Q: How does a binder grip a mostly helical surface where small and hydrophobic side chains lie beside a run of acidic ones? That is the problem at this site on SarZ, an HTH-type transcriptional regulator from Lactobacillales.

The target sequence is: MVREMIRQVVSEQLCFAIYNAQKEFSRMYTAALEPYHLTYTQYLALLVLWENDQRSITEIGEALSLDSGTLTPMIKRMEQNGFVTRARSQTDERKVVVSLTSKAKESKEAILSKVTSCLAVVTEDEENYFDLLNQINQLAKKVGGISNEKSL

The starting minibinder, of 90 residues, is: GSSSPSKAALIAELRRLVEAYEEVARRIKKLKNFDPDDRPYRFAYYYFLGVKFALESGEVDSWSEEELRAEVKRAERFLARAREREKKLQ

Predicted complex (target, then binder):
């Protein structure tokens, strides 16, 4: 009796803590990206393109684990807002290539500095940032492994 | 021009810290094996770029004295880490 109640309370508190942290990060990204009229997911697409420009919609989707049903309208909105252009590949007309505009290239440092300013409140030490990231990733793997090993 | 004397001093200190960081960053960029994707370098670079934007835009004038003191302390910690990174890269 007590053991099961303690497990349910602990599990809910941990899940609740993660839920609250996700909400606070969502608010942070919304505030940081609002002046640029970017959603968090659109910002992630810019991260992919800033690393390697001129990527197909499929390649962006693979990097972000998003399907084309989500990506195509998102890329269209980013194009409408002047961050990217779309063009058919000259070597494969079925392939749509997404390229950064001058606006997106010129905005990179401002956007990244804004996001970094928000994250600096969390930590001033990049080792602590990546340690936290690794711990969260390991937690996600452990929880996912429980589901895979048990008939749920 | 309506900043209190203690706020003006804190803003001036923040500007000095940005300038000190820029000297460290300049030396790091001249190293033979400079990697612009080096994580400690990138973290400090974008942090100080954000502070510099706040100084140049006048955004810092809207911050409270408490917020300015916190930012000065944060910038000091980032600068110290940037200097440690420079030593390790040499």
């Amino acid at each position: 009796m007590v053991r099961e109640m303690i497990r349910q309370v602990v599990s809910e508190q941990l899940c609740f803590a993660i839920y609250n942290a996700q909400k606070e990060f969502s608010r942070m990204y919304t505030a940081a990206l609002e002046p640029y009229h970017l959603t968090y997911t659109q910002y992630l697409a810019l991260l992919v393109l800033w690393e390697n420009d001129q990527r197909s919609i499929t390649e962006i989707g693979e990097a972000l684990s998003l399907d084309s049903g989500t990506l195509t309208p998102m890329i269209k909105r980013m194009e409408q807002n002047g961050f990217v252009t779309r063009a058919r590949s000259q070597t494969d007309e079925r392939k749509v290539v997404v390229s950064l505009t001058s606006k997106a290239k010129e905005s990179k440092e401002a956007i990244l500095s804004k996001v970094t300013s928000c994250l600096a409140v969390v930590t001033e030490d990049e080792e602590n940032y990546f340690d936290l990231l690794n711990q969260i990733n390991q937690l996600a793997k452990k929880v996912g492994g429980i589901s895979n090993e048990k008939s749920l | 021009g309506s900043s209190s004397p203690s706020k003006a001093a804190l803003i001036a200190e923040l500007r000095r810290l940005v300038e000190a960081y820029e000297e460290v960053a300049r030396r790091i960029k001249k190293l033979k094996n400079f990697d612009p994707d080096d994580r400690p370098y990138r973290f400090a670079y974008y942090y100080f770029l954000g502070v510099k934007f706040a100084l140049e835009s006048g955004e810092v004038d809207s911050w409270s004295e408490e917020e300015l003191r916190a930012e000065v302390k944060r910038a000091e910690r980032f600068l110290a880490r940037a200097r440690e990174r420079e030593k390790k890269l040499q």

A: It has to cover nonpolar surface while leaving the carboxylates either water or polar partners. The starting design approaches with its second and third helices. All structures and binding effects here are computed predictions, not measurements.

Q: What does Gly50Asn do in the binder's second helix?

A: It is predicted to weaken binding, so glycine stays. Gly50 only grazes the target's Ser113 and Ser117. The mutant cannot be placed reliably on the target, which leaves crowding by asparagine as just a possibility.

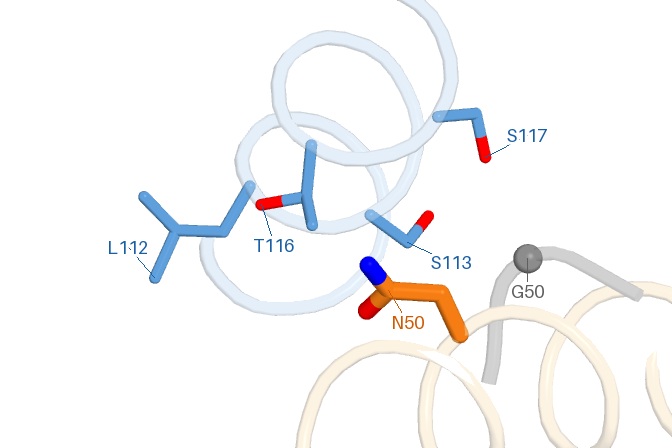
Gly50Asn, with the old side chain gray, the new one orange, and target residues Leu112, Ser113, Thr116 and Ser117 blue. These views use one predicted model apiece and draw its polar contacts as dashes; some don't hold up in repeat predictions, and the text doesn't count them.

Q: And Pro40Arg, in the same helix?

A: This mutant scores far above the start and is carried forward. Proline rests against the target's Glu126; arginine keeps that contact, reaches Phe130 and forms a salt bridge with Glu127. The binder's Phe43 also gains target Tyr129 and Phe130, and its Phe78 gains Asp125. Charge pairing and closer aromatic packing probably both contribute.

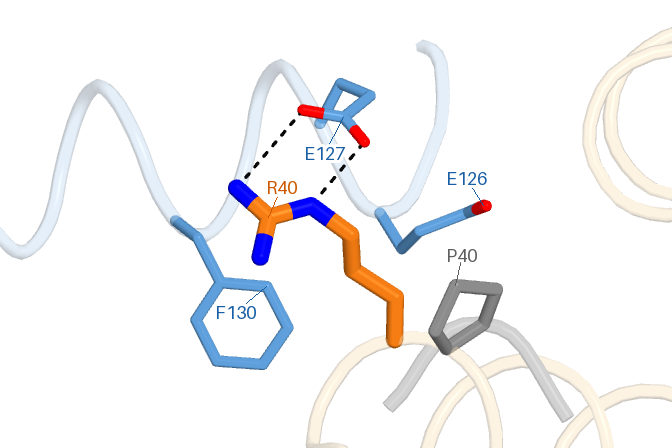
Pro40Arg beside target Glu126, Glu127 and Phe130.

Q: What about Arg85Ala, in the third helix?

A: It is predicted to be deleterious. In the best design so far, Arg85 forms a salt bridge with target Glu126, whereas the short, uncharged alanine finds no lasting partner. The binder's Arg40 also loses touch with target Phe130, and its Arg81 with Glu127.

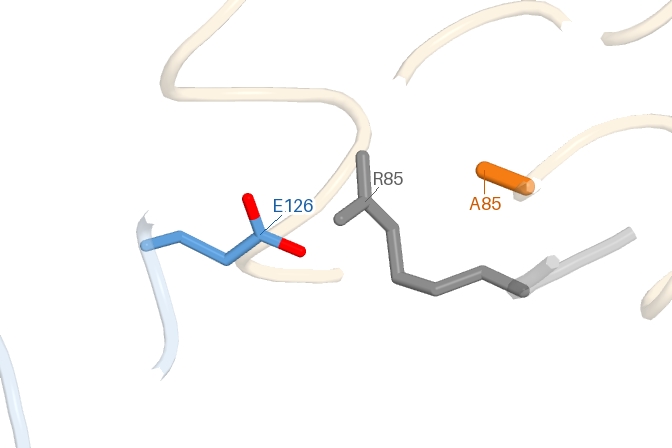
Arg85Ala with target Glu126.

Q: How does Gly50Ser fare?

A: It is predicted to strengthen binding, and joins Arg40 in the best design so far. Serine settles against target Ser113, which glycine merely brushes. Given the asparagine result, there seems to be room for only a small side chain.

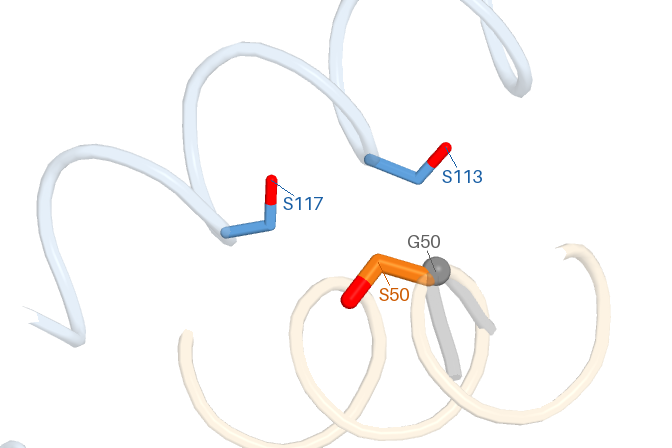
Gly50Ser near target Ser113 and Ser117.

Q: What happens with Tyr45Arg, in the second helix?

A: The mutant is predicted to bind more weakly. Tyrosine's hydrogen bond to target Glu109 becomes a salt bridge. The new charge pair may not repay the cost of stripping water from a flexible arginine and holding it still.

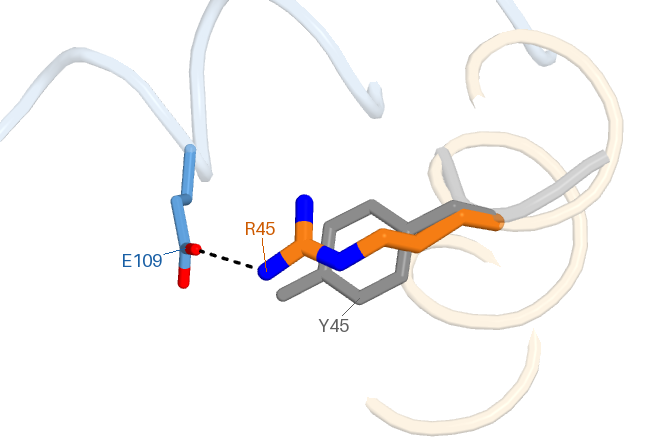
Tyr45Arg with target Glu109.

Q: And Arg81Asn, in the third helix?

A: This change is predicted to be advantageous and is kept. Arginine lies along target Asp125, Glu126 and Glu127, with a salt bridge to Asp125; asparagine instead hydrogen-bonds to Asp125 and Glu126. Nearby, binder Arg74 gains a salt bridge to target Glu124, while binder Arg77 gains contact with Asp125 and loses a hydrogen bond to the Glu124 backbone. The shorter amide may let this helix fit the acidic stretch better.

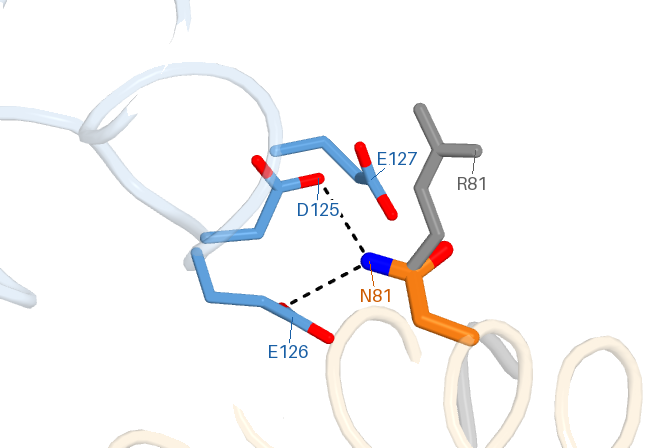
Arg81Asn beside target Asp125, Glu126 and Glu127.

Q: What comes of Leu49Tyr, in the second helix?

A: It scores below the best design so far. Both side chains lie against target Glu109 and Ser113, but the binder's Phe53 loses Ser113. The larger ring perhaps displaces its neighbour without finding new partners itself.

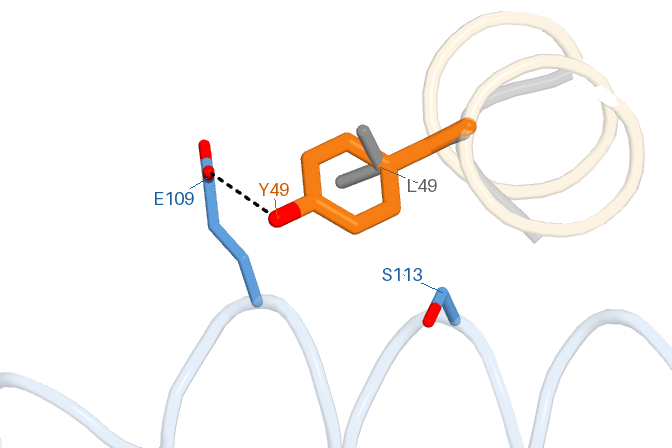
Leu49Tyr with target Glu109 and Ser113.

Q: And Lys30Ala, in the first helix?

A: It is predicted to be neutral and is not adopted. Neither residue makes lasting contact with the target.

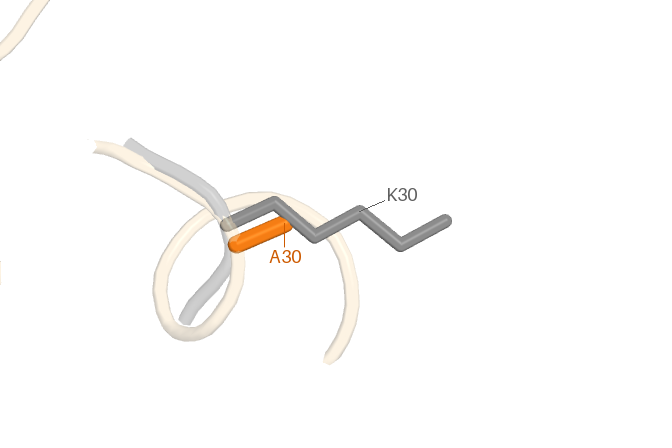
Lys30Ala, with no target residue near enough to show.

Q: How about Phe78Val, in the third helix?

A: That is predicted to be severely damaging. The ring spans target Ala120, Asp125 and Glu126, and valine holds on to none of them, apparently for lack of reach. The binder's Phe43 also shifts, gaining target Ala120 but losing Leu119 and Tyr129.

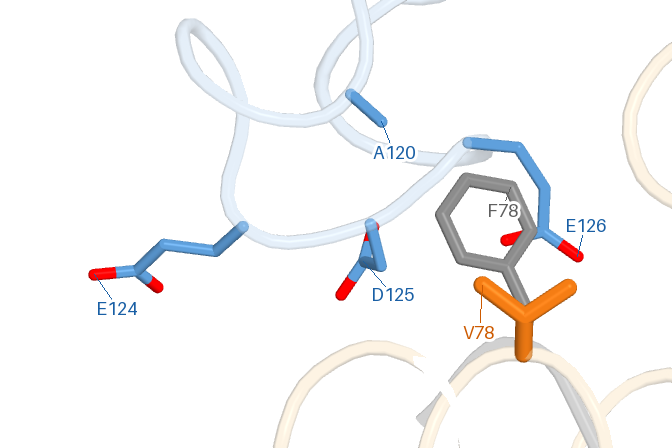
Phe78Val near target Ala120, Glu124, Asp125 and Glu126.

Q: What does Arg39Met do in the second helix?

A: It is predicted to be tolerated, without gain, so arginine stays. Either residue leans on target Phe130, suggesting that this contact depends on the chain's nonpolar length more than its charge. A salt bridge appears between binder Arg42 and target Glu51, with no net benefit.

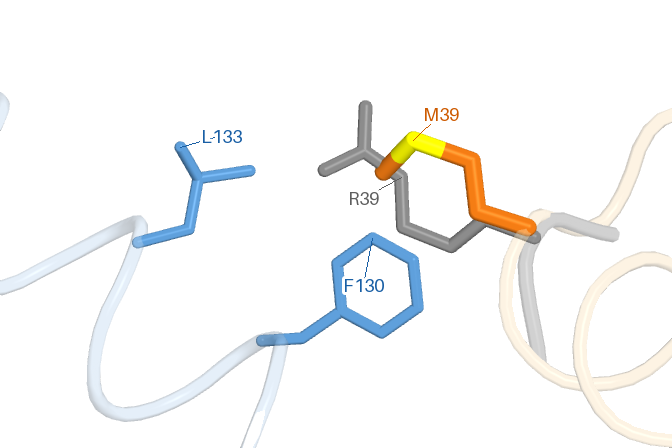
Arg39Met with target Phe130 and Leu133.

Q: And Tyr46Asn, further along that helix?

A: The mutant scores far below the best design so far. Tyrosine covers target Glu109, Leu112, Ser113 and Thr116, while asparagine retains only Thr116. Binder Tyr45 also loses its hydrogen bond to Glu109. A broad ring appears to seat this region against the target helix.

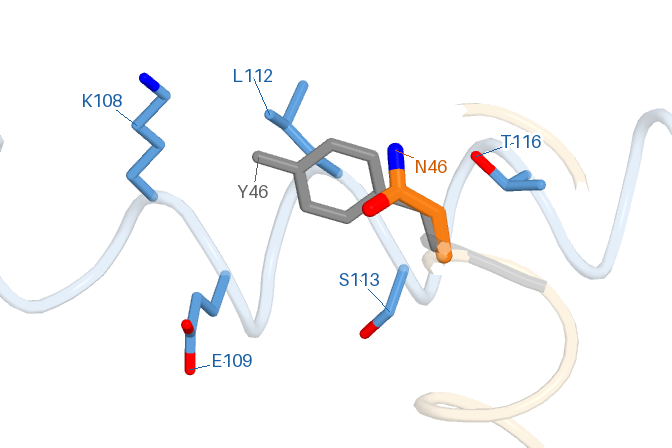
Tyr46Asn facing target Lys108, Glu109, Leu112, Ser113 and Thr116.

Q: What is the effect of Arg85Asp?

A: It is predicted to weaken binding greatly. The salt bridge to target Glu126 gives way to a negative charge near that glutamate, so repulsion probably adds to the loss seen with alanine. Binder Arg40 and Arg74 also lose packing against target Glu127 and Glu124, respectively.

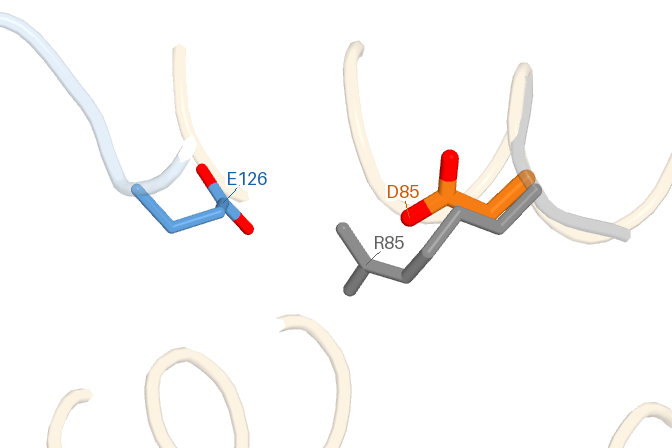
Arg85Asp beside target Glu126.

Q: What about Phe43Asn, in the second helix?

A: This is predicted to be highly deleterious. Phenylalanine nestles among target Thr116, Leu119, Glu126, Tyr129 and Phe130. The mutant's placement is too uncertain to assign contacts, but a small polar amide is presumably a poor match for that largely hydrophobic patch.

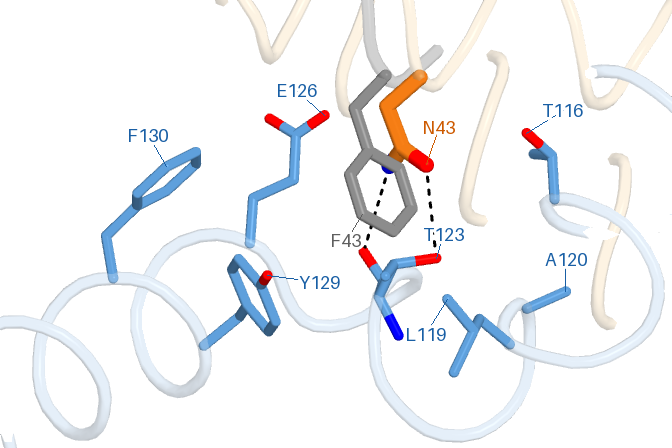
Phe43Asn among target residues including Thr116, Leu119, Glu126, Tyr129 and Phe130.

Q: And Arg77Asp, in the third helix?

A: Weaker binding is predicted. Arginine lies against target Asp125 and pairs with its charge. Aspartate, shorter and negative, keeps no stable contact with the target.

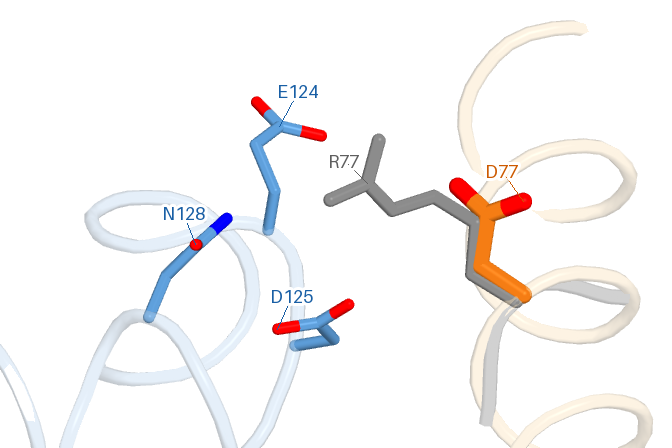
Arg77Asp near target Glu124, Asp125 and Asn128.

Q: How does Arg42Asn fare in the second helix?

A: It scores about level with the best design so far and is set aside. Arg42 has no persistent target partner in that design, and asparagine gains none.

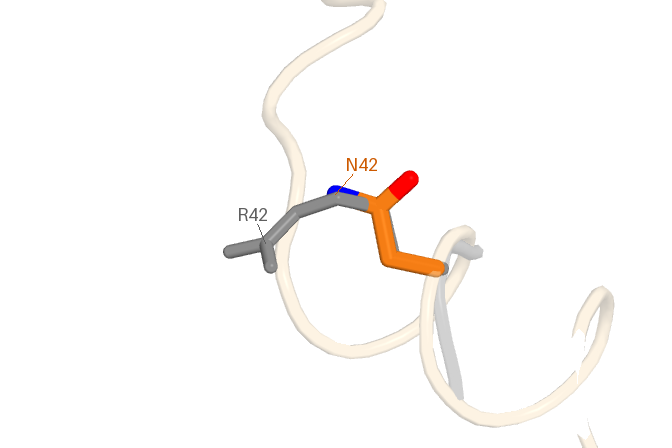
Arg42Asn, with no target residue close enough to appear.

Q: What happens with Arg77Glu?

A: It is predicted to be damaging. Glutamate puts a negative charge near target Asp125 in place of the salt bridge, and binder Arg74 loses its bridge to Glu124. Both acids fall short here, which points to charge more than length.

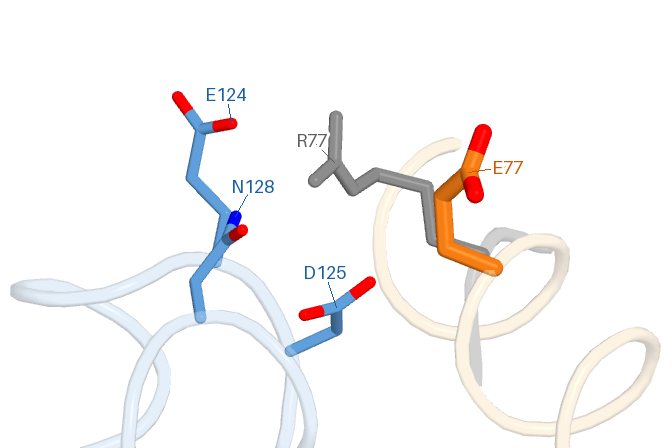
Arg77Glu with target Glu124, Asp125 and Asn128.

Q: And Arg85His?

A: This mutant is predicted to bind much more weakly. Histidine, shorter and mostly uncharged, loses the bridge to target Glu126. Binder Arg40 also loses target Phe130 and its salt bridge to Glu127; that further broken bridge may explain why histidine fares worse than alanine.

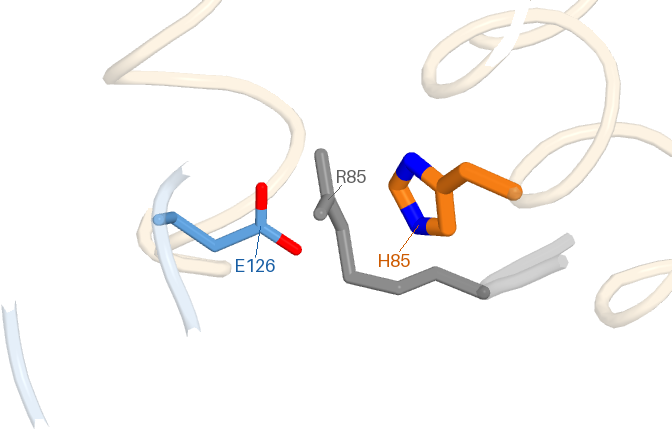
Arg85His near target Glu126.

Q: What does Leu55Ile do in the second helix?

A: It is predicted to be neutral, and leucine stays. Neither isomer engages the target steadily. Binder Arg77 gains a salt bridge to target Glu124, but no advantage follows.

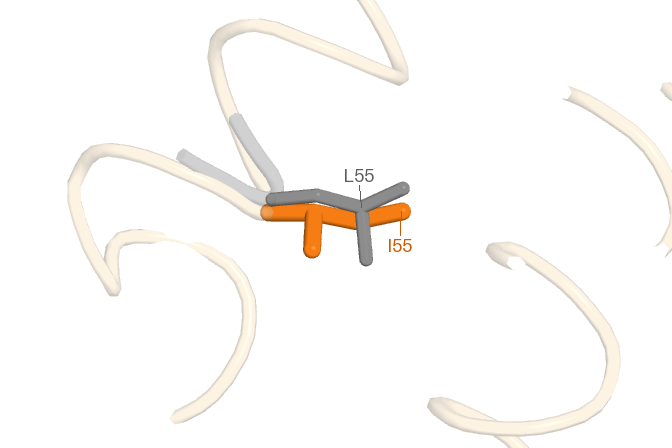
Leu55Ile, with no target residue within drawing range.

Q: Which design is best overall?

A: The one carrying Pro40Arg/Gly50Ser/Arg81Asn, which scores far above the start and has a confidently predicted interface.

Its sequence is: GSSSPSKAALIAELRRLVEAYEEVARRIKKLKNFDPDDRRYRFAYYYFLSVKFALESGEVDSWSEEELRAEVKRAERFLANAREREKKLQ

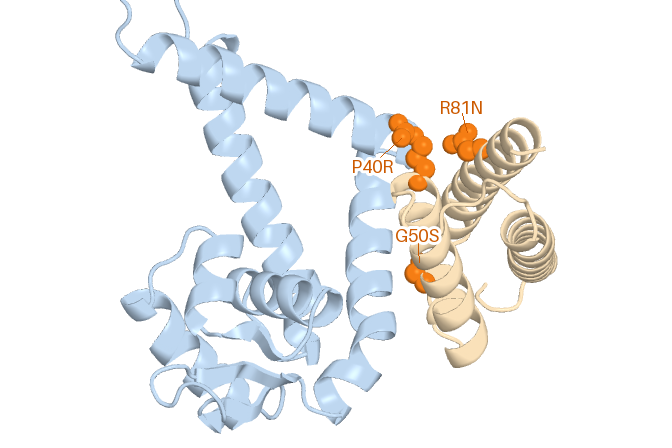
The final complex, with the target pale blue, the binder pale orange and the side chains changed by Pro40Arg/Gly50Ser/Arg81Asn as orange spheres.

Q: So what does this target want from a binder?

A: The predictions favor aromatic anchors bordered by positive and polar side chains. The binder's Phe43 fills the patch around target Leu119, Tyr129 and Phe130, its Tyr46 covers the helix face from Glu109 to Thr116, and its Phe78 spans Ala120 and the acidic stretch.

Around them, binder arginines 40, 77 and 85 pair with target Glu127, Asp125 and Glu126, respectively. Binder Arg74 pairs with Glu124, though no mutant tests it directly. Arginine is not favored everywhere: the hydrogen-bonding Asn81 and Tyr45 each score above it. Facing target Ser113, the preference is for a small serine at binder position 50 and for leucine over tyrosine at 49. Binder positions 30, 39, 42 and 55 tolerate the changes tried.

The predictions argue against shrinking the aromatic anchors, adding too much bulk near target Ser113, giving up binder Arg85, or placing acids opposite the target's run from Glu124 to Glu127.